The starting design was a helical minibinder of 94 residues that rested its second and third helices against an SGNH hydrolase-type esterase domain-containing protein from Pseudomonadota. All structures and binding outcomes described here were computed, not measured.

Target sequence: MRCSLGWLLALALWTQAAPAAERPTLLVMGDSLSAAYGIEADAGWVSLLQARLDGKARVVNASISGETSSGGAARLPELLGQHAPDIVLLELGGNDGLRGLPPGQFQANMRRMVEASQEAGAEVLLLGIDIPPNYGQAYRDAFTGVYHRLADDYDLPLVPFLLEGVALEETLMQDDGIHPTAAAQPVILENVWPTLTPLLEENGLALAEAKG

Starting binder: MFSLKELDELKEFALDFVENSDFDGENSNDGAKLMQILGKVADKNKHNPEFFKIYYKLLGKFMKVAMSGMSKEEKKEESKKIIREFFEKVKKLQ

On the binder's helix 2, A32 lay against target Y139 and M35 against R99 and Y135. Binder Q36 hydrogen-bonded to the target backbone at R99 and G100, and D43 formed a salt bridge with R99. On helix 3, Y55 met target R99, while Y56 nestled among target Y37, D176 and H179. Further along, binder L59 touched L98 and I178, M63 touched P132, and A66 touched N134.

The first candidate combined K53->P and Y55->H in helix 3, and computed binding stayed about level. Proline only grazed target Y37, as lysine had, and histidine took over tyrosine's packing on target R99. Neither substitution was kept.

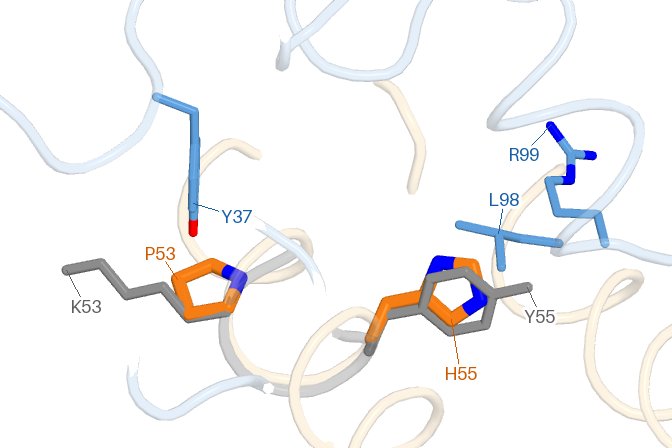
Binder K53->P and Y55->H beside target Y37, L98 and R99, with old side chains in gray, new ones in orange and target residues in blue. Here and below, any dashes link polar atoms that lie close in one sampled model; some don't hold up in repeat predictions, and the text doesn't count them.

Y56->N was predicted to bind worse than the start and was dropped. The tyrosine had spanned target Y37, D176 and H179, whereas the asparagine could not be placed reliably. A small amide probably could not replace the ring's broad surface.

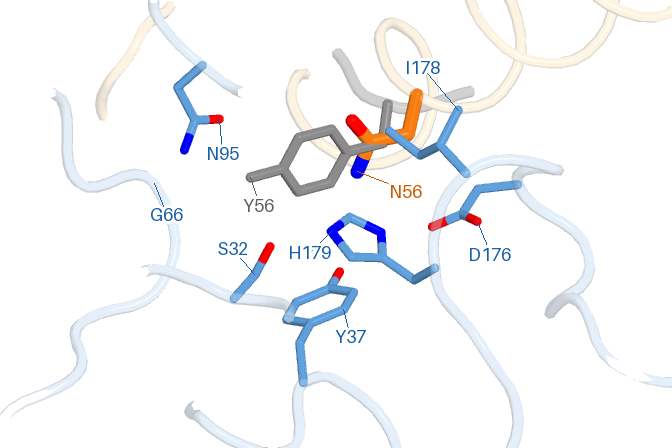
Binder Y56->N near target Y37, D176 and H179.

With Q36->R and K46->D, computed binding went up, making this the best design so far. Arginine kept the backbone hydrogen bond to target R99 and gave up the one to G100, but its longer side chain lay along both G100 and L101. Binder position 46, in a loop, had no lasting contact before or after, and M35 came away from R99. The extra packing may have helped, though neither substitution was tested alone.

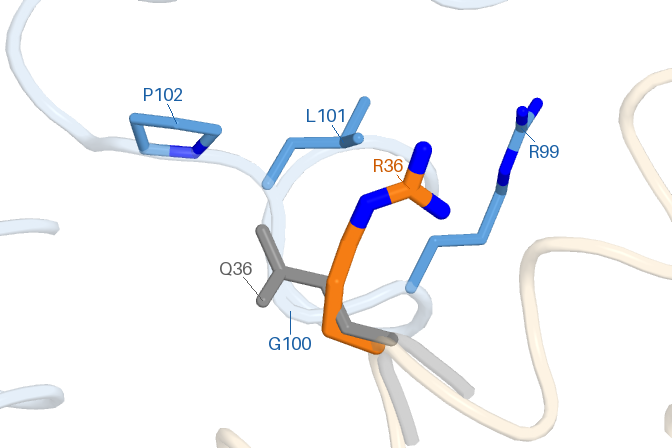
Binder Q36->R beside target R99, G100, L101 and P102.

R36->I, made on that new design, was expected to reduce affinity sharply. The shorter, branched isoleucine retained the contacts with target R99 and G100 but missed L101, and binder A32 lost a backbone hydrogen bond it had been making with target Y135. Reach therefore seemed useful here, and arginine stayed.

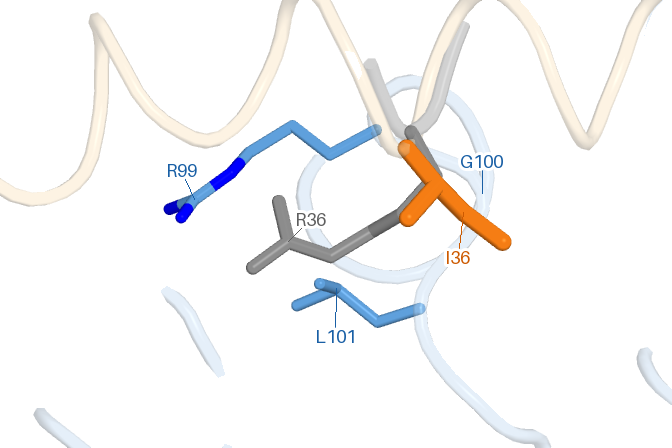
Binder R36->I with target R99, G100 and L101.

G60->H in helix 3 was inferior by the score. Glycine had scarcely reached target D176, while histidine hydrogen-bonded to its backbone and pressed against both D176 and G177. These added contacts did not explain the decline, and glycine was retained.

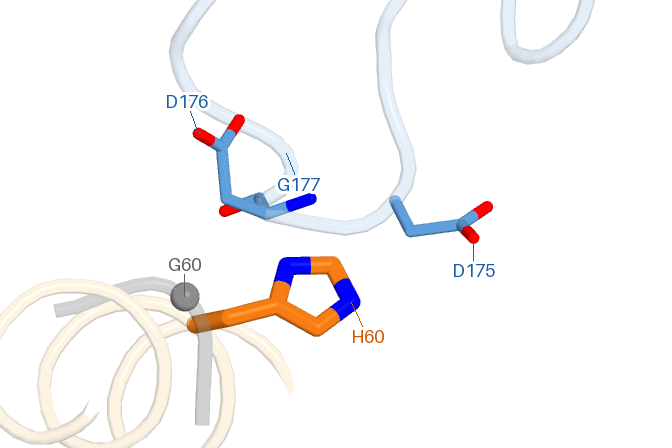
Binder G60->H facing target D175, D176 and G177.

F52->Q, also in helix 3, was predicted to bind better and joined the best design so far. Phenylalanine had leaned on target G66, whereas glutamine hydrogen-bonded to the backbone of S65. Binder D46 also settled against target R99. An amide plausibly suited this loop because it could pair with backbone polar groups that a phenyl ring could only cover.

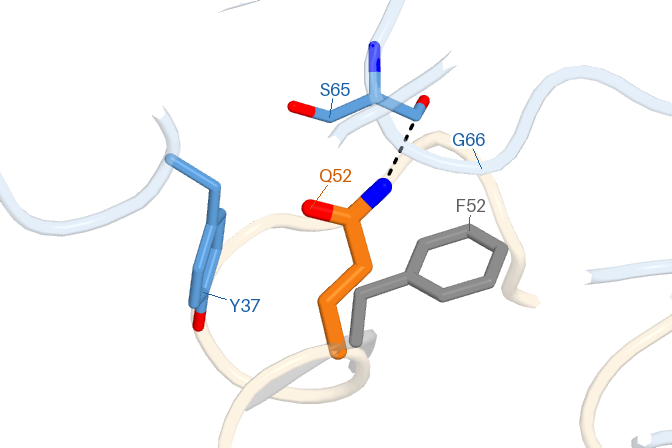
Binder F52->Q near target Y37, S65 and G66.

Pairing D46->E with Q52->Y sent computed binding down, so both were discarded. Aspartate had packed against target R99 and formed a salt bridge with it, but glutamate found no stable partner despite its identical charge. Tyrosine traded the bond to target S65 for ring packing on G66, much like the earlier phenylalanine. Either loss could have been responsible.

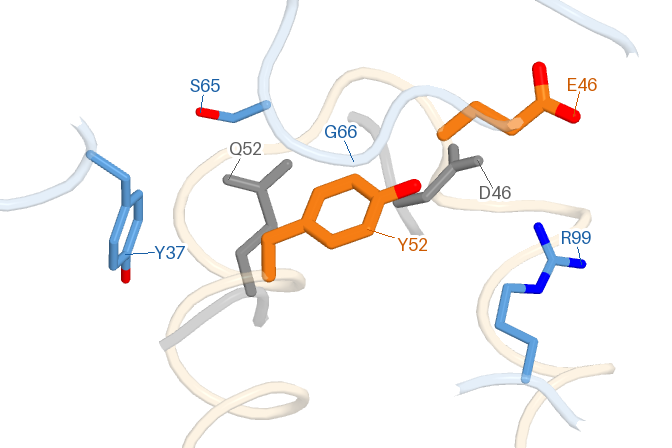
Binder D46->E and Q52->Y with target S65, G66 and R99.

The candidate carrying E26->Q and A32->G was predicted to bind worse and was set aside. Glutamine, in a binder loop, merely brushed target P133 and N134. Glycine lost alanine's packing on target Y135 and Y139 and its backbone bond to Y135. Removing that methyl group was the likelier cause, although it was not isolated.

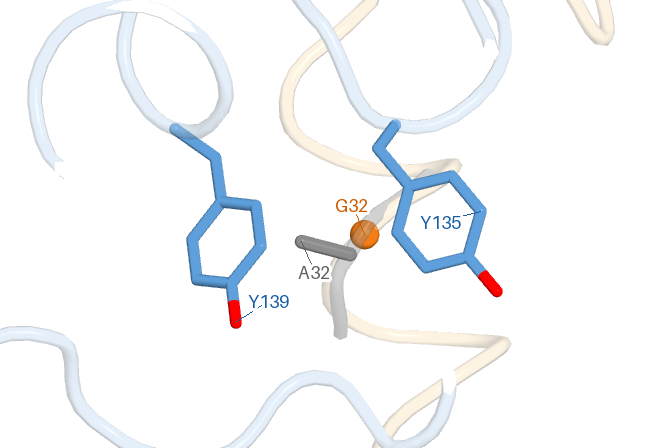
Binder A32->G beside target Y135 and Y139.

D43->E with L59->I left predicted binding essentially unchanged and was not adopted. Isoleucine covered target L98 and I178 as leucine had. Glutamate lost the salt bridge to target R99, and binder D46 stopped packing there, suggesting some tolerance in the contacts around that arginine.

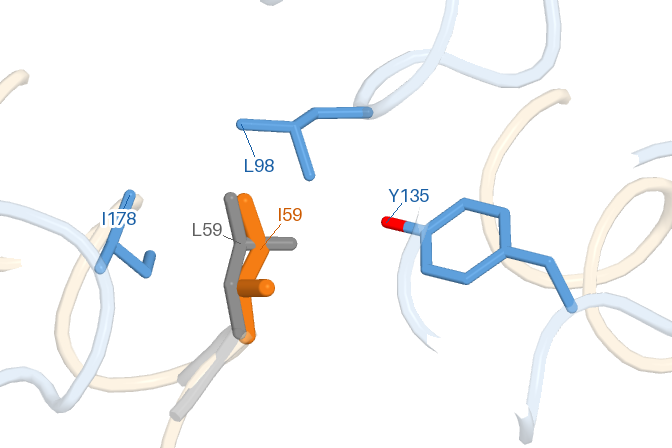
Binder L59->I among target L98, Y135 and I178.

Y56->S was expected to reduce affinity, and tyrosine stayed. Serine still touched target D176 but fell short of Y37 and H179. Binder Q52 also lost its bond to S65, and D46 its packing on R99, so the ring may have helped seat other parts of the interface.

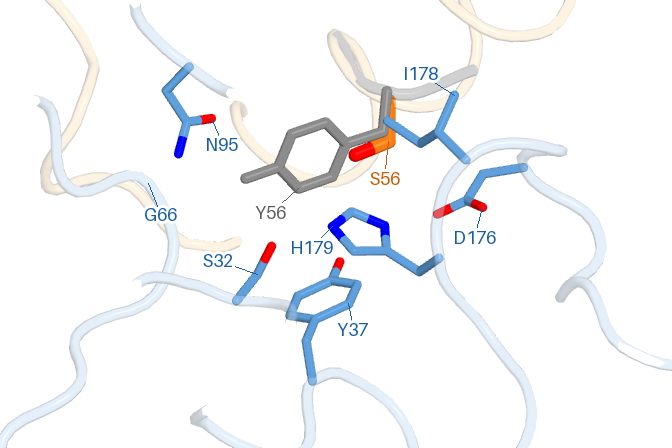
Binder Y56->S with target Y37, D176 and H179.

When M35->I was combined with Y56->N, computed binding fell steeply, and neither was kept. Isoleucine touched target R99 as well as Y135, but asparagine exchanged tyrosine's partners for I178, and the same Q52 and D46 contacts disappeared. Y56->N had already been unfavorable alone, though in an earlier design, so the larger drop could not be assigned to isoleucine.

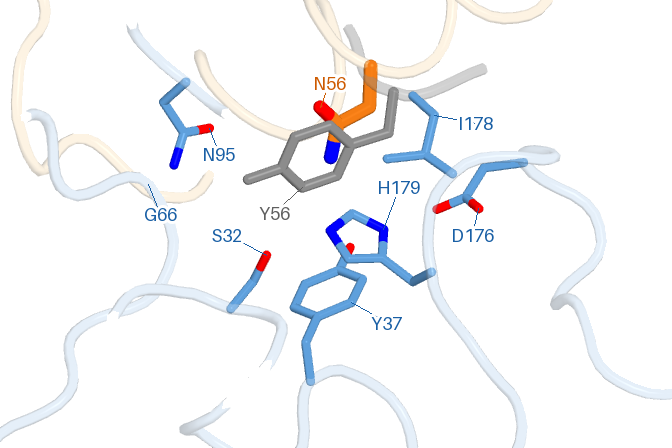
Binder Y56->N near target Y37, D176, I178 and H179.

N29->A and K57->E together were about equal by the score to the best design so far and were not carried forward. They removed only glancing contacts, with target Y135 and D176 respectively, which apparently contributed little.

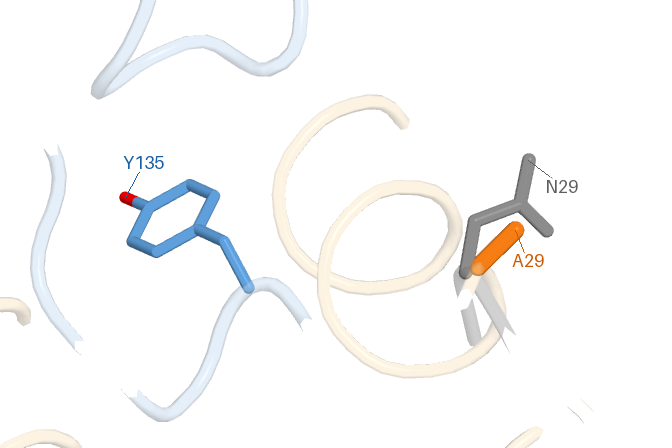
Binder N29->A beside target Y135.

D16->E with M35->G was expected to enhance affinity, and this candidate became the best design so far. Position 16, in helix 1, had no persistent target contact in either form. Methionine had rested on target Y135, whereas glycine only skimmed L98, R99, G100 and Y135. Binder A32 also stopped packing on Y135, and Y55 on R99. These losses did not explain the gain; relief of crowding was possible, but neither substitution was tried separately.

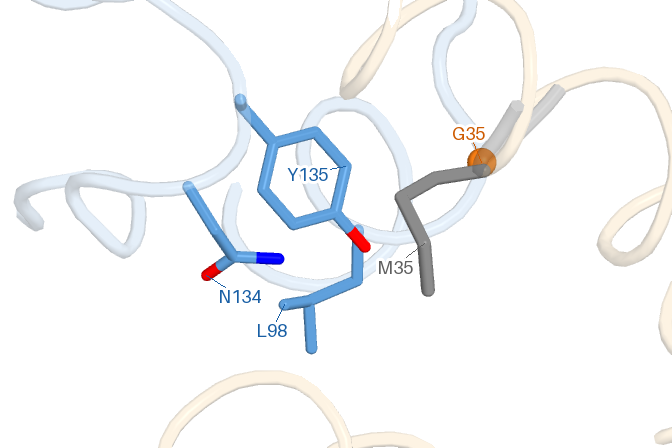
Binder M35->G near target L98, N134 and Y135.

E26->K and K92->A made no appreciable difference to computed binding and were left out. Neither position, one in a loop and the other in helix 4, engaged the target steadily before or after, which probably explained why the charge changes mattered so little.

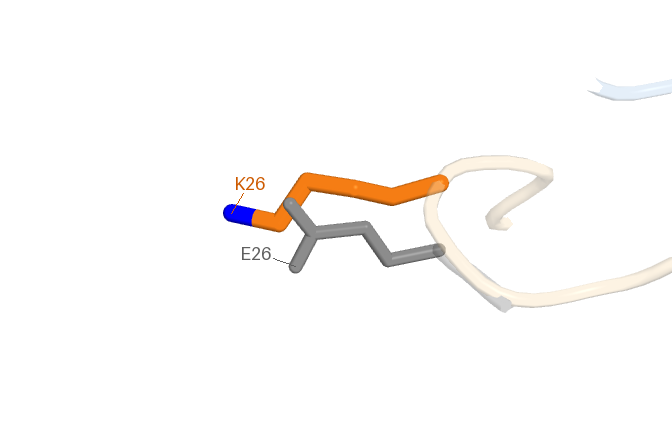
Binder E26->K, with no target residue near enough to draw.

Y56->R was predicted to bind far worse and was rejected. Arginine reached target Y37 and H179 but lost D176, even though their charges were complementary. Binder Q52 again lost its bond to S65, and D46 its packing on R99. Length and charge seemed poor replacements for a rigid aromatic ring.

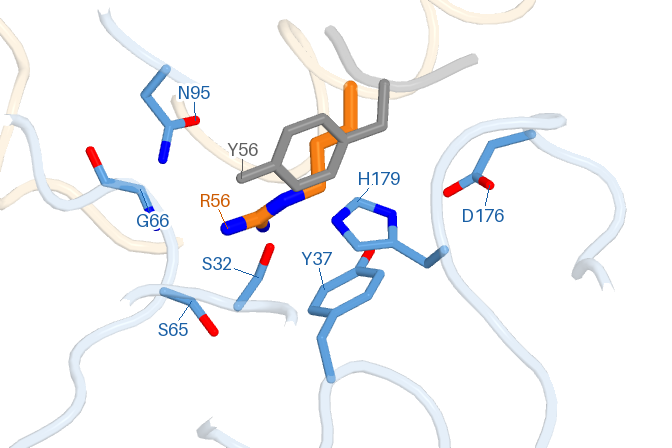
Binder Y56->R among target Y37, S65, D176 and H179.

K53->P, this time alone, left expected affinity about the same and was not retained. Both side chains made only faint contact with target Y37. Proline often disrupts helices, but its place near the beginning of helix 3 may have made it tolerable.

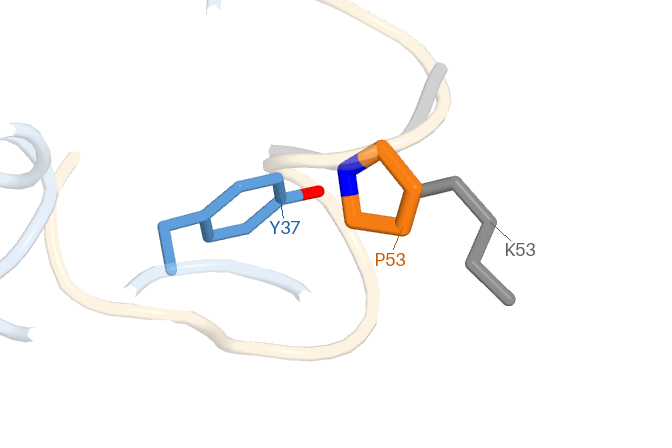
Binder K53->P next to target Y37.

The G31->W and Y55->W candidate was inferior by the score and was not taken further. The tryptophans turned marginal contacts into packing, W31 on target N134 and W55 on target R99, and binder Y56 gained a hydrogen bond to N95. The contacts alone did not account for the decline, though the rings may have been awkward to accommodate.

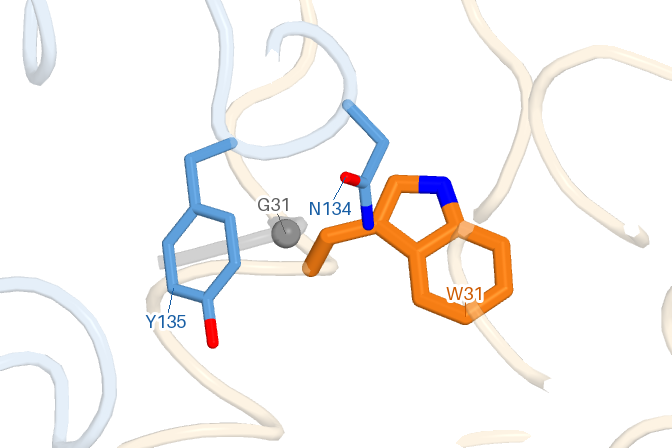
Binder G31->W beside target N134 and Y135.

With A42->Y and D43->W in helix 2, computed binding dropped greatly, and both were rejected. Tyrosine lay against target R99 as alanine had, but tryptophan gave up the salt bridge without finding a steady contact, and binder D46 lost its packing on R99. Similar losses had been tolerated in the D43->E candidate, so added bulk or removal of the negative charge probably contributed.

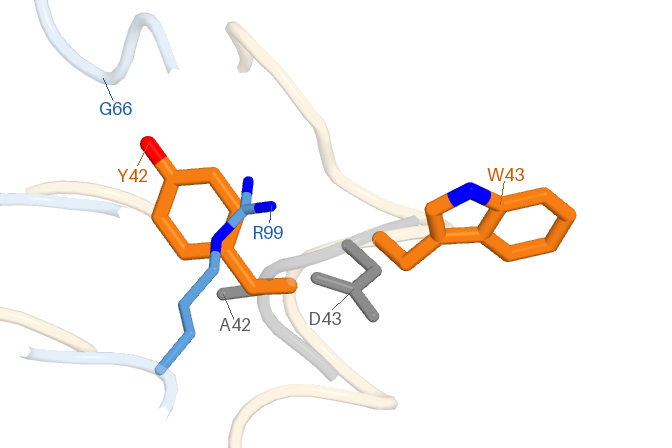
Binder A42->Y and D43->W with target G66 and R99.

The best design overall carried D16->E, M35->G, Q36->R, K46->D and F52->Q. It was predicted to bind far better than the start, and its interface was modelled with confidence.

Final binder: MFSLKELDELKEFALEFVENSDFDGENSNDGAKLGRILGKVADKNDHNPEFQKIYYKLLGKFMKVAMSGMSKEEKKEESKKIIREFFEKVKKLQ

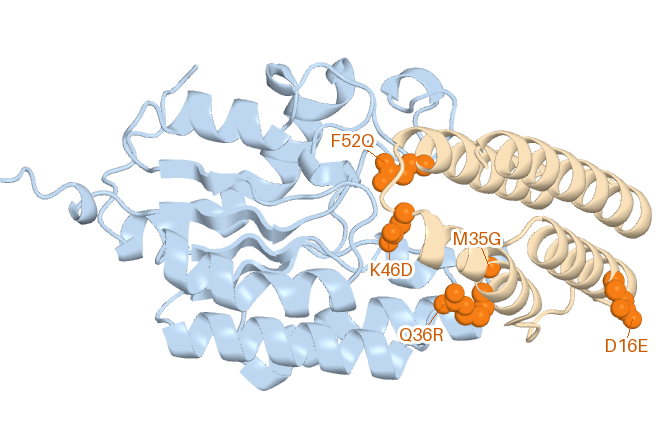
The final complex, with the target in pale blue, the binder in pale orange and side chains changed from the start as orange spheres.

Against this target, the predictions favored a tyrosine at binder position 56 to span target Y37, D176 and H179, a long arginine at 36 along G100 and L101, and a glutamine at 52 to bond with the S65 backbone. The preferred design surrounded target R99 with a small A42 and the acidic D43 and D46, set A32 against Y135 and Y139, and had glycine at 35, although the evidence for these came from paired substitutions. Nonpolar binder residues L59, M63 and A66 completed the interface against target L98, P132, G177 and N134.

The predictions argued against small polar residues or arginine at 56, isoleucine at 36, aromatic rings at 52 and histidine at 60. Less certainly, they disfavored glycine at 32, glutamate at 46 and bulky aromatics at 31, 42, 43 and 55.